# Side-chain swaps in a minibinder against Esterase/MT1895

The target is Esterase/MT1895, from Pseudomonadota.

Target sequence: MPEPPAPPANEISAFAGFLGLKILLLGPERVEAELPVRPELLNRNGVLHGGAIMALADVLGGAGTFASLAPGQGTTTVESKTNFFRPLPPDEPARAVSVPLHKGRRTMVWQTSVLRADGKLAAMITQTQMILDPAAPG

Starting binder: MKFLAVRTYISKKSGEEYIITVWQDDNDPNWVYAFMNPKGEKRPKYMVAYKAPKGSKLTEEEKVEKALKKARELLD

A model of the two together, with the target as the first chain:
């Protein structure tokens, strides 16, 4: 039996690992993830920090865009806007779903919904990703 | 991640052949991931996770089959 294959390039970023983010589904049409709400991610009110919510969404929109790219293309974030609706307490992981709203020649827009354990919407993010064409070979 | 299995599968939806690799999380053996690469492509197009319930008695092989089932359902 040949040696096991190299691990896939499935790591979205070291930052996603630092957050403790768990990707449940990754594809060009949908990204689903959970974020365990560790004490380090709480704000002073004892709920998930708004910055952690923004970071979670950035990872998902980027991942979805990257999964949608042609070989050799890259992506970078141009804009991200978050609306916060409800707190996320630490007793259950935050759940997030990101879907594309627009896939154009030069940009993609992803909408990420962050949900409480009871299914109510805690935050919504829209995020614009620029599509970067490959540099000249060499 | 720890490599567990590799399979080939032809998507019923597209007719496209995929190489599915199955991996276990280094920190939690109940998290098992299936990555789906179109044949000949280095980058996976899809990934799904299967999380075995805490305290479950599923063997490694059973967790692999659960992850493969989720991958096939996505491709079908």
């Amino acid at each position: 039996m040949p040696e096991p294959p190299a691990p896939p390039a499935n790591e979205i970023s070291a930052f996603a690992g630092f957050l403790g983010l768990k990707i449940l589904l990754l594809g060009p049409e949908r990204v689903e993830a959970e974020l365990p709400v560790r004490p380090e991610l709480l704000n002073r009110n004892g709920v998930l920090h708004g910055g952690a919510i923004m970071a979670l969404a950035d990872v998902l929109g980027g991942a979805g865009t990257f999964a949608s790219l042609a070989p050799g293309q890259g992506t970078t974030t141009v804009e991200s806007k978050t609306n916060f609706f409800r707190p996320l307490p630490p007793d259950e992981p935050a759940r997030a779903v990101s879907v594309p709203l627009h896939k154009g020649r030069r940009t993609m827009v992803w909408q990420t919904s962050v949900l409480r354990a009871d299914g109510k919407l805690a935050a919504m993010i829209t995020q614009t990703q620029m599509i970067l064409d490959p540099a000249a070979p060499g | 991640m720890k490599f567990l299995a590799v399979r080939t599968y032809i998507s019923k939806k597209s007719g496209e052949e995929y190489i599915i690799t199955v991996w276990q999380d280094d920190n939690d053996p109940n998290w098992v991931y299936a990555f789906m690469n179109p044949k000949g492509e280095k980058r996976p197009k899809y990934m799904v996770a299967y999380k075995a319930p805490k305290g479950s008695k599923l063997t490694e092989e059973e967790k692999v089959e659960k992850a493969l089932k989720k991958a096939r359902e996505l491709l079908d």

Every structure and effect here is predicted, and none comes from a binding measurement.

## Round 1: p.Ala49Arg

Binder Ala49, on strand 4, packs against target Leu24 and shares a backbone hydrogen bond with it. Is the binder with p.Ala49Arg weaker or stronger than its parent, the best design so far?

Result: Weaker, by prediction. Arginine still touches target Leu24, but the backbone bond disappears. The longer side chain probably disturbs the pairing between strands.

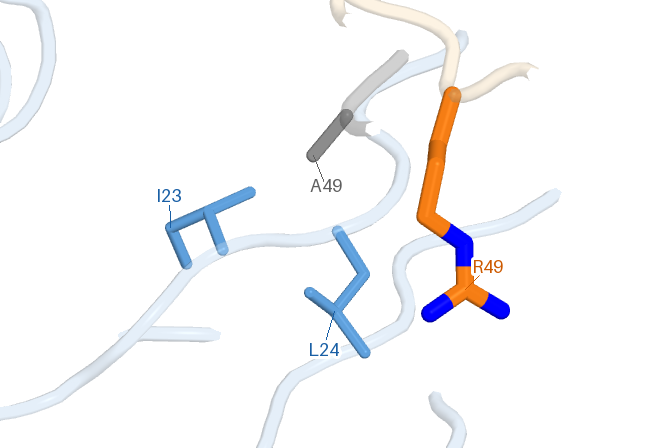
p.Ala49Arg near target Ile23 and Leu24, with the old side chain gray, the new one orange and target residues blue. Each close-up shows one of several predicted models, with close polar atoms joined by dashes; the text counts only contacts that most of the models share.

## Round 2: p.Tyr33His, p.Lys45Glu, p.Leu74Tyr

Binder Tyr33 grazes target Lys22 and Ile23, Lys45 rests on target Pro28, and Leu74, in the binder's helix, meets target Leu25. True or false: these swaps would boost affinity.

Result: False; predicted affinity goes down. His33 finds no lasting partner and Glu45 only brushes target Pro28, though Tyr74 keeps its contact. Packing on target Pro5 and Pro8 also thins. No single swap can be blamed.

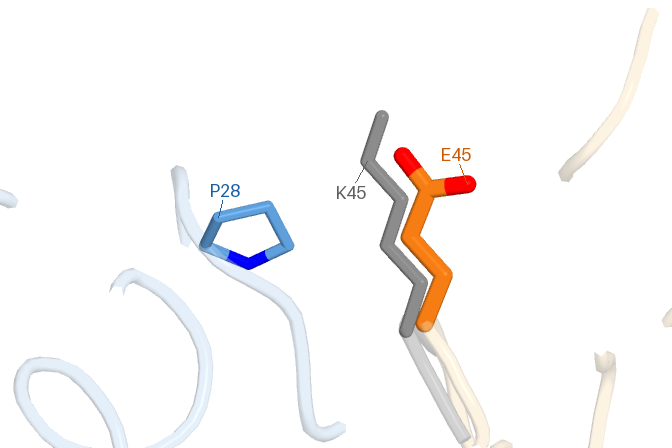
p.Lys45Glu beside target Pro28.

## Round 3: p.Met1Ser, p.Leu74Tyr

Binder Met1 lies against target Pro8, and Leu74 against target Leu25. Does this pair make the binder stickier?

Result: No, less sticky in the model. Tyr74 still reaches target Leu25, but Ser1 lets go, and contacts with target Pro5, Ala6 and Gly27 lapse. Losing methionine's nonpolar reach may matter, although the tyrosine could also contribute.

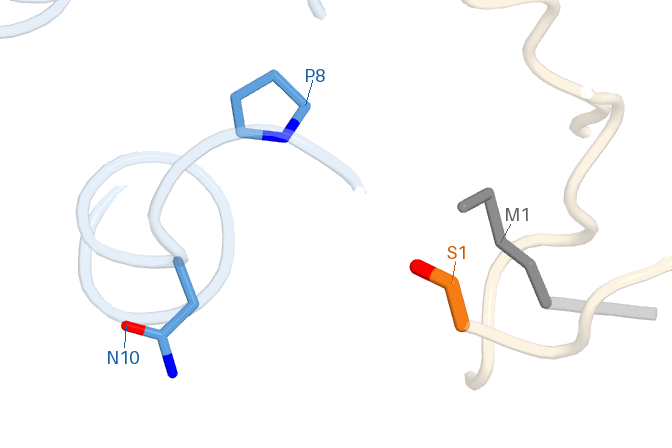
p.Met1Ser near target Pro8 and Asn10.

## Round 4: p.Ala49Tyr

Binder Ala49 holds target Leu24 through both packing and a backbone bond. Should the p.Ala49Tyr variant bind worse than the parent?

Result: Yes, it is predicted to bind worse. Tyrosine touches target Leu24 and Leu25 and hydrogen-bonds to target Glu32, but the binder shifts and the backbone bond is lost. As with arginine, bulk here seems to spoil strand pairing.

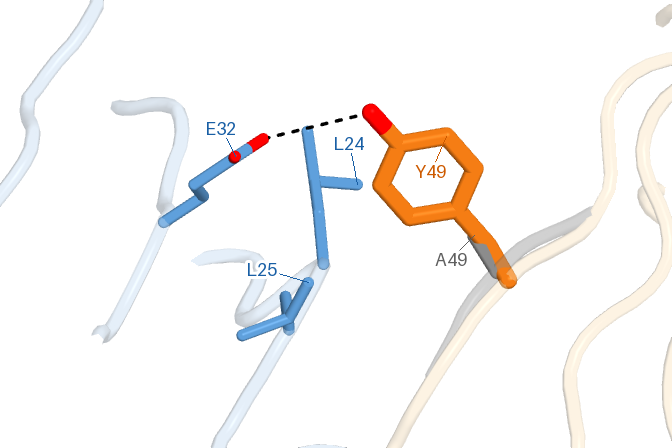
p.Ala49Tyr with target Leu24, Leu25 and Glu32, the old binder overlaid on the new pose.

## Round 5: p.Arg43Trp, p.Met47Phe

Binder Arg43, in a loop, packs on target Phe66 and hydrogen-bonds to its backbone. Binder Met47, on strand 4, touches target Ile23 and Leu26, pairing with the latter's backbone. What is the expected affinity change?

Result: A predicted decrease. Phe47 adds contacts with target Pro8 and Ile12, but Trp43 abandons target Phe66 and the binder moves. The lost loop contact or crowding by the rings could be responsible.

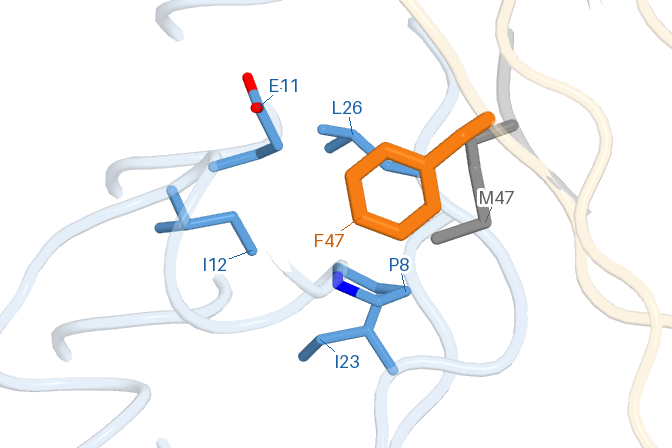
p.Met47Phe among target Pro8, Glu11, Ile12, Ile23 and Leu26.

## Round 6: p.Lys45Ser

Binder Lys45, on strand 4, leans on target Pro28. Weaker or stronger: the binder with p.Lys45Ser?

Result: Weaker, as modelled. Serine only skims target Leu26, Gly27 and Pro28. Lysine's long hydrocarbon stem probably covers the proline in a way that neither serine nor the earlier glutamate can.

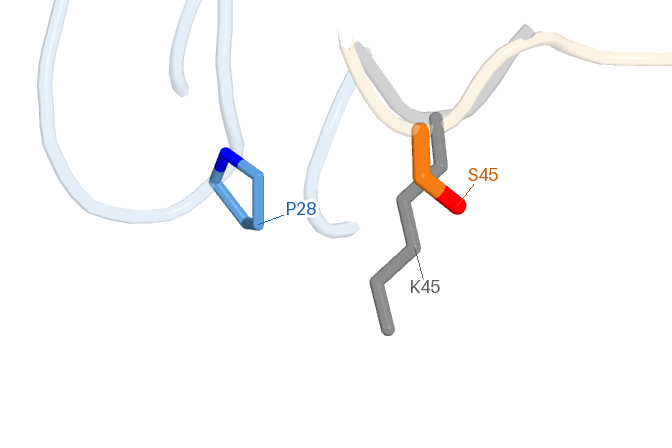
p.Lys45Ser beside target Pro28.

## Round 7: p.Phe35Leu

Binder Phe35, on strand 3, packs against target Pro8. True or false: p.Phe35Leu would raise affinity.

Result: False; computed affinity stays about level, and the parent is kept. Leucine also meets target Pro8, so this contact apparently needs no aromatic ring.

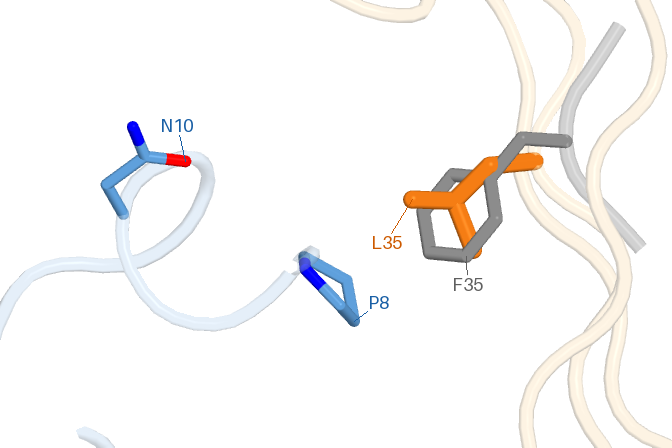
p.Phe35Leu near target Pro8 and Asn10.

## Round 8: p.Trp31Arg, p.Lys45Ser, p.Leu74Pro

Binder Trp31, on strand 3, covers target Lys22 and Leu24, while Lys45 meets target Pro28 and Leu74 meets target Leu25. Do these swaps make the binder stickier?

Result: No, far less sticky by prediction, and the model cannot place the binder reliably. Beyond the cost already seen for Ser45, arginine removes a broad ring and proline may disrupt the helix, but their shares are unknown.

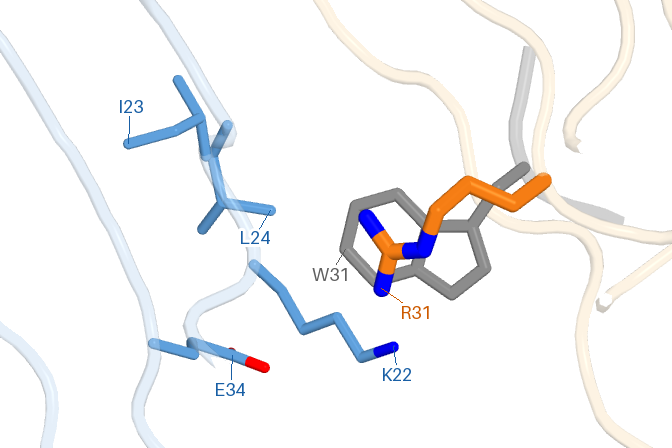
p.Trp31Arg with target Lys22, Ile23, Leu24 and Glu34.

## Round 9: p.Val48Ile, p.Leu74Ala

Binder Val48, on strand 4, grazes target Leu24 and Leu25, and binder Leu74 packs on that same Leu25. Should this variant bind worse than the parent?

Result: Yes, worse in the prediction. Ile48 makes equally faint contact, and Ala74 no longer reaches the target. The lost nonpolar contact may contribute, but the two swaps are not separated.

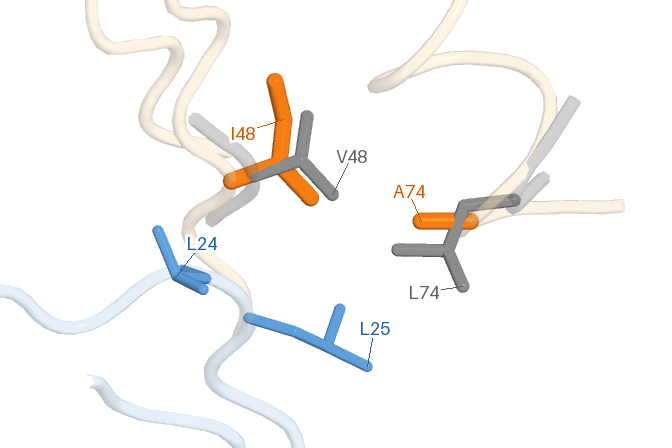
p.Val48Ile and p.Leu74Ala near target Leu24 and Leu25.

## Round 10: p.Asn30Arg, p.Lys51Arg

Neither binder Asn30, in a loop, nor Lys51, on strand 4, touches the target consistently. What affinity change is expected?

Result: A predicted increase, and this design becomes the parent. Arg51 forms a salt bridge with target Glu34, while Arg30 finds no partner. Arginine's broad, charged tip suits a carboxylate, making the bridge a plausible cause, though neither swap is tested alone.

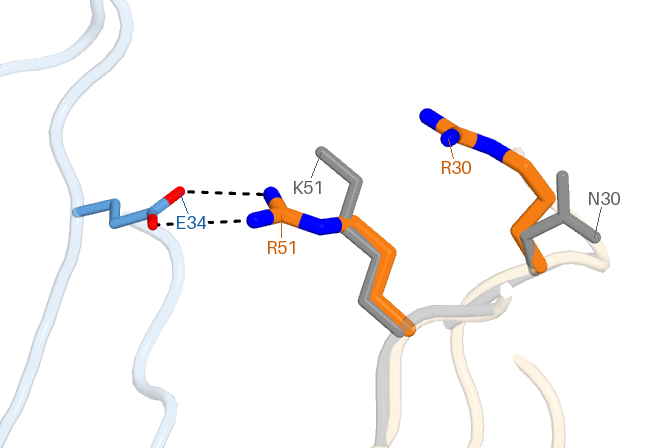
p.Lys51Arg and p.Asn30Arg, shown with target Glu34.

## Round 11: p.Met1Phe, p.Met47Glu, p.Leu74Ile

Binder Met1 touches target Pro8, Met47 lies on target Ile23 and Leu26, and Leu74 meets target Leu25. Weaker or stronger with all three swapped?

Result: Weaker, the model predicts. Phe1 hardly reaches target Pro8, while Glu47 and Ile74 keep their contacts. Binder Lys45 moves from target Pro28 to Ala67 and Leu69. Placing a charge against nonpolar residues at position 47 is one possible cost.

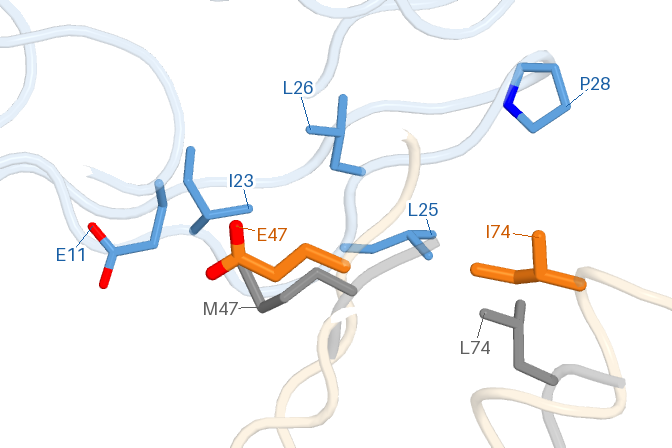
p.Met47Glu and p.Leu74Ile with target Glu11, Ile23, Leu25, Leu26 and Pro28.

## Round 12: p.Phe35Tyr, p.Arg72Tyr, p.Leu74Val

Binder Phe35 rests on target Pro8. In the binder's helix, Arg72 has no lasting partner and Leu74 touches target Leu25. True or false: these swaps would boost affinity.

Result: True, predicted affinity goes up, and all three carry forward. Tyr35 packs on target Pro5, Tyr72 stays clear, and Val74 only brushes target Leu25. Binder Asp25 loses its salt bridge to target Lys22. These contacts do not readily explain the gain.

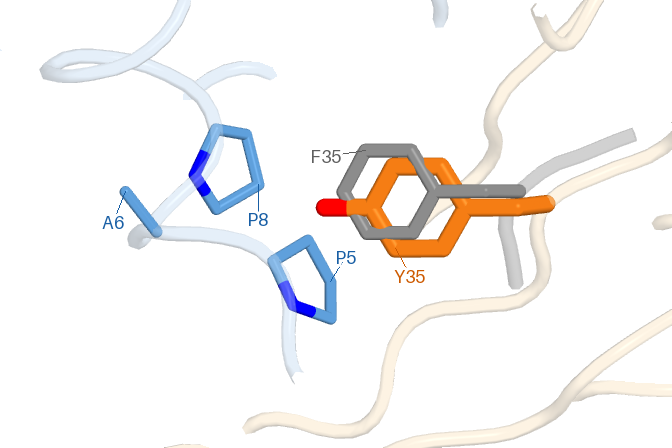
p.Phe35Tyr near target Pro5, Ala6 and Pro8.

## Round 13: p.Tyr33Ser, p.Arg51Asn

In the current parent, binder Tyr33 packs on target Pro8 and Arg51 pairs with target Glu34. Do these swaps make it stickier?

Result: No, less sticky as computed. Both new residues lose touch with the target, and packing on target Leu24 and Leu26 slips. Serine lacks a ring and asparagine a charge, and either absence could matter.

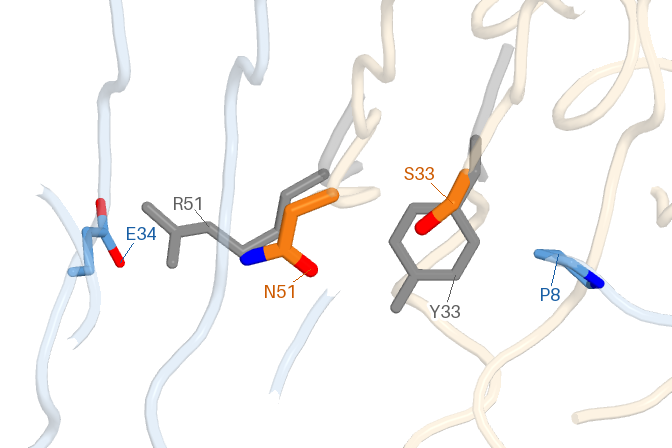
p.Arg51Asn and p.Tyr33Ser with target Pro8 and Glu34.

## Round 14: p.Tyr46Lys

Binder Tyr46, on strand 4, lies over target Gly27 and Pro28 and hydrogen-bonds to target Glu29. Should the p.Tyr46Lys variant bind worse than the parent?

Result: Yes, far worse by prediction. Lysine retains only target Pro28 and forms no salt bridge with Glu29. This target loop seems to favor a flat ring with a hydroxyl over a flexible, charged chain.

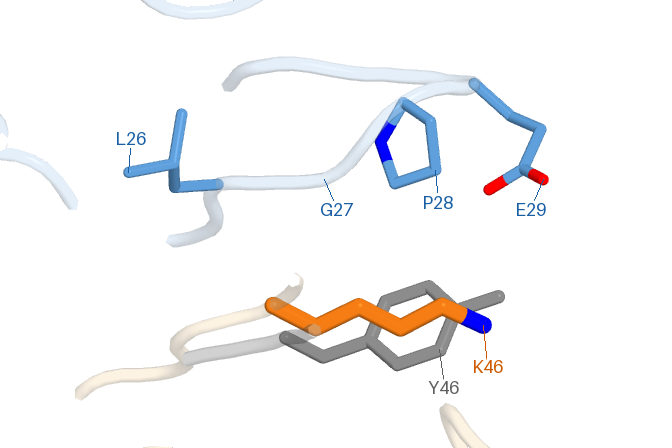
p.Tyr46Lys beside target Leu26, Gly27, Pro28 and Glu29.

## Round 15: p.Met47Ile

Binder Met47 now touches target Pro8, Ile23 and Leu26, with a backbone bond to the last. What is the expected affinity change for p.Met47Ile?

Result: A predicted increase, giving a new parent. Isoleucine keeps the bond and trades target Ile23 for Glu11. Binder Tyr35 gains a hydrogen bond to the backbone of target Ala6, though binder Ala49 loses its packing. Branched, compact and nonpolar, isoleucine may suit this strand better than methionine, bulky phenylalanine or charged glutamate.

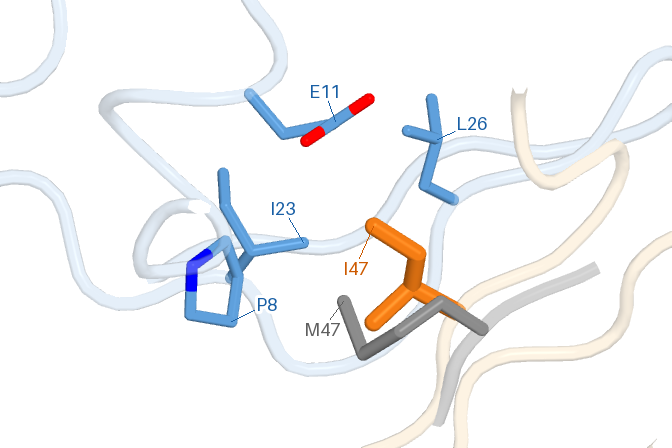
p.Met47Ile among target Pro8, Glu11, Ile23 and Leu26.

## Round 16: p.Tyr35Leu, p.Arg43Asn

Binder Tyr35 packs on target Pro5 and Pro8 and bonds to the backbone of target Ala6. Binder Arg43 rests on target Phe66. Weaker or stronger with both swapped?

Result: Much weaker, as modelled. Leu35 keeps only target Pro8, Asn43 scarcely reaches target Phe66, and the binder shifts. Leucine matches phenylalanine in round 7, so the cost may lie in losing tyrosine's hydroxyl, arginine's reach, or both.

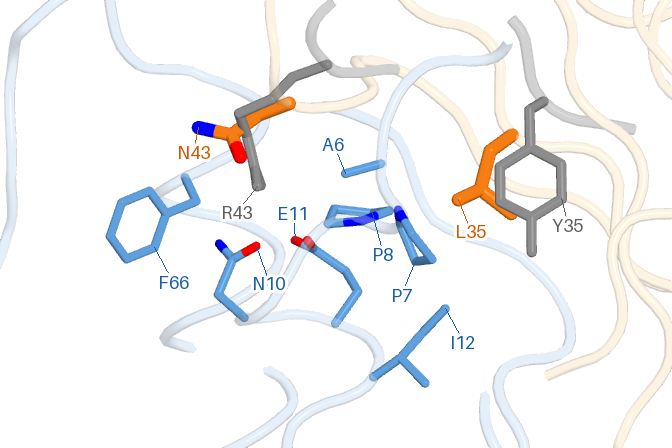
p.Tyr35Leu and p.Arg43Asn with target Ala6, Pro7, Pro8, Asn10, Glu11, Ile12 and Phe66.

## What the target wants

The best design comes from round 15 and is predicted to bind far better than the start. It carries p.Asn30Arg, p.Phe35Tyr, p.Met47Ile, p.Lys51Arg, p.Arg72Tyr and p.Leu74Val.

Final binder: MKFLAVRTYISKKSGEEYIITVWQDDNDPRWVYAYMNPKGEKRPKYIVAYRAPKGSKLTEEEKVEKALKKAYEVLD

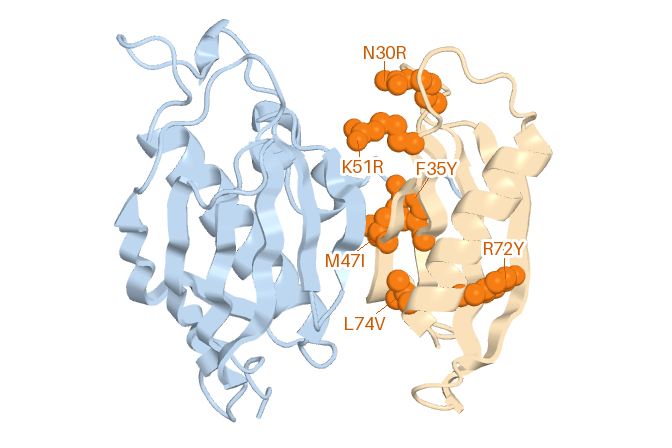
The final complex, with the target pale blue, the binder pale orange and side chains that differ from the start as orange spheres.

The predictions favor a binder strand paired with the target's backbone at Leu24 and Leu26, using a small alanine at binder position 49 and a branched, nonpolar isoleucine at 47. Single swaps also support binder Tyr46 against target Gly27 to Glu29, and the long Lys45 against target Pro28.

With less direct evidence, they favor binder Arg51 opposite target Glu34, Arg43 on target Phe66, and Trp31 over target Lys22 and Leu24. Binder Met1, Phe3, Trp23, Tyr33 and Tyr35 supply nonpolar surfaces for the target's proline-rich N-terminus, with Tyr35 adding a hydrogen bond. Snug packing at binder position 74 appears dispensable.

The predictions argue against bulk at binder position 49, a short side chain at 45, lysine at 46, and extra contacts gained at the cost of backbone pairing.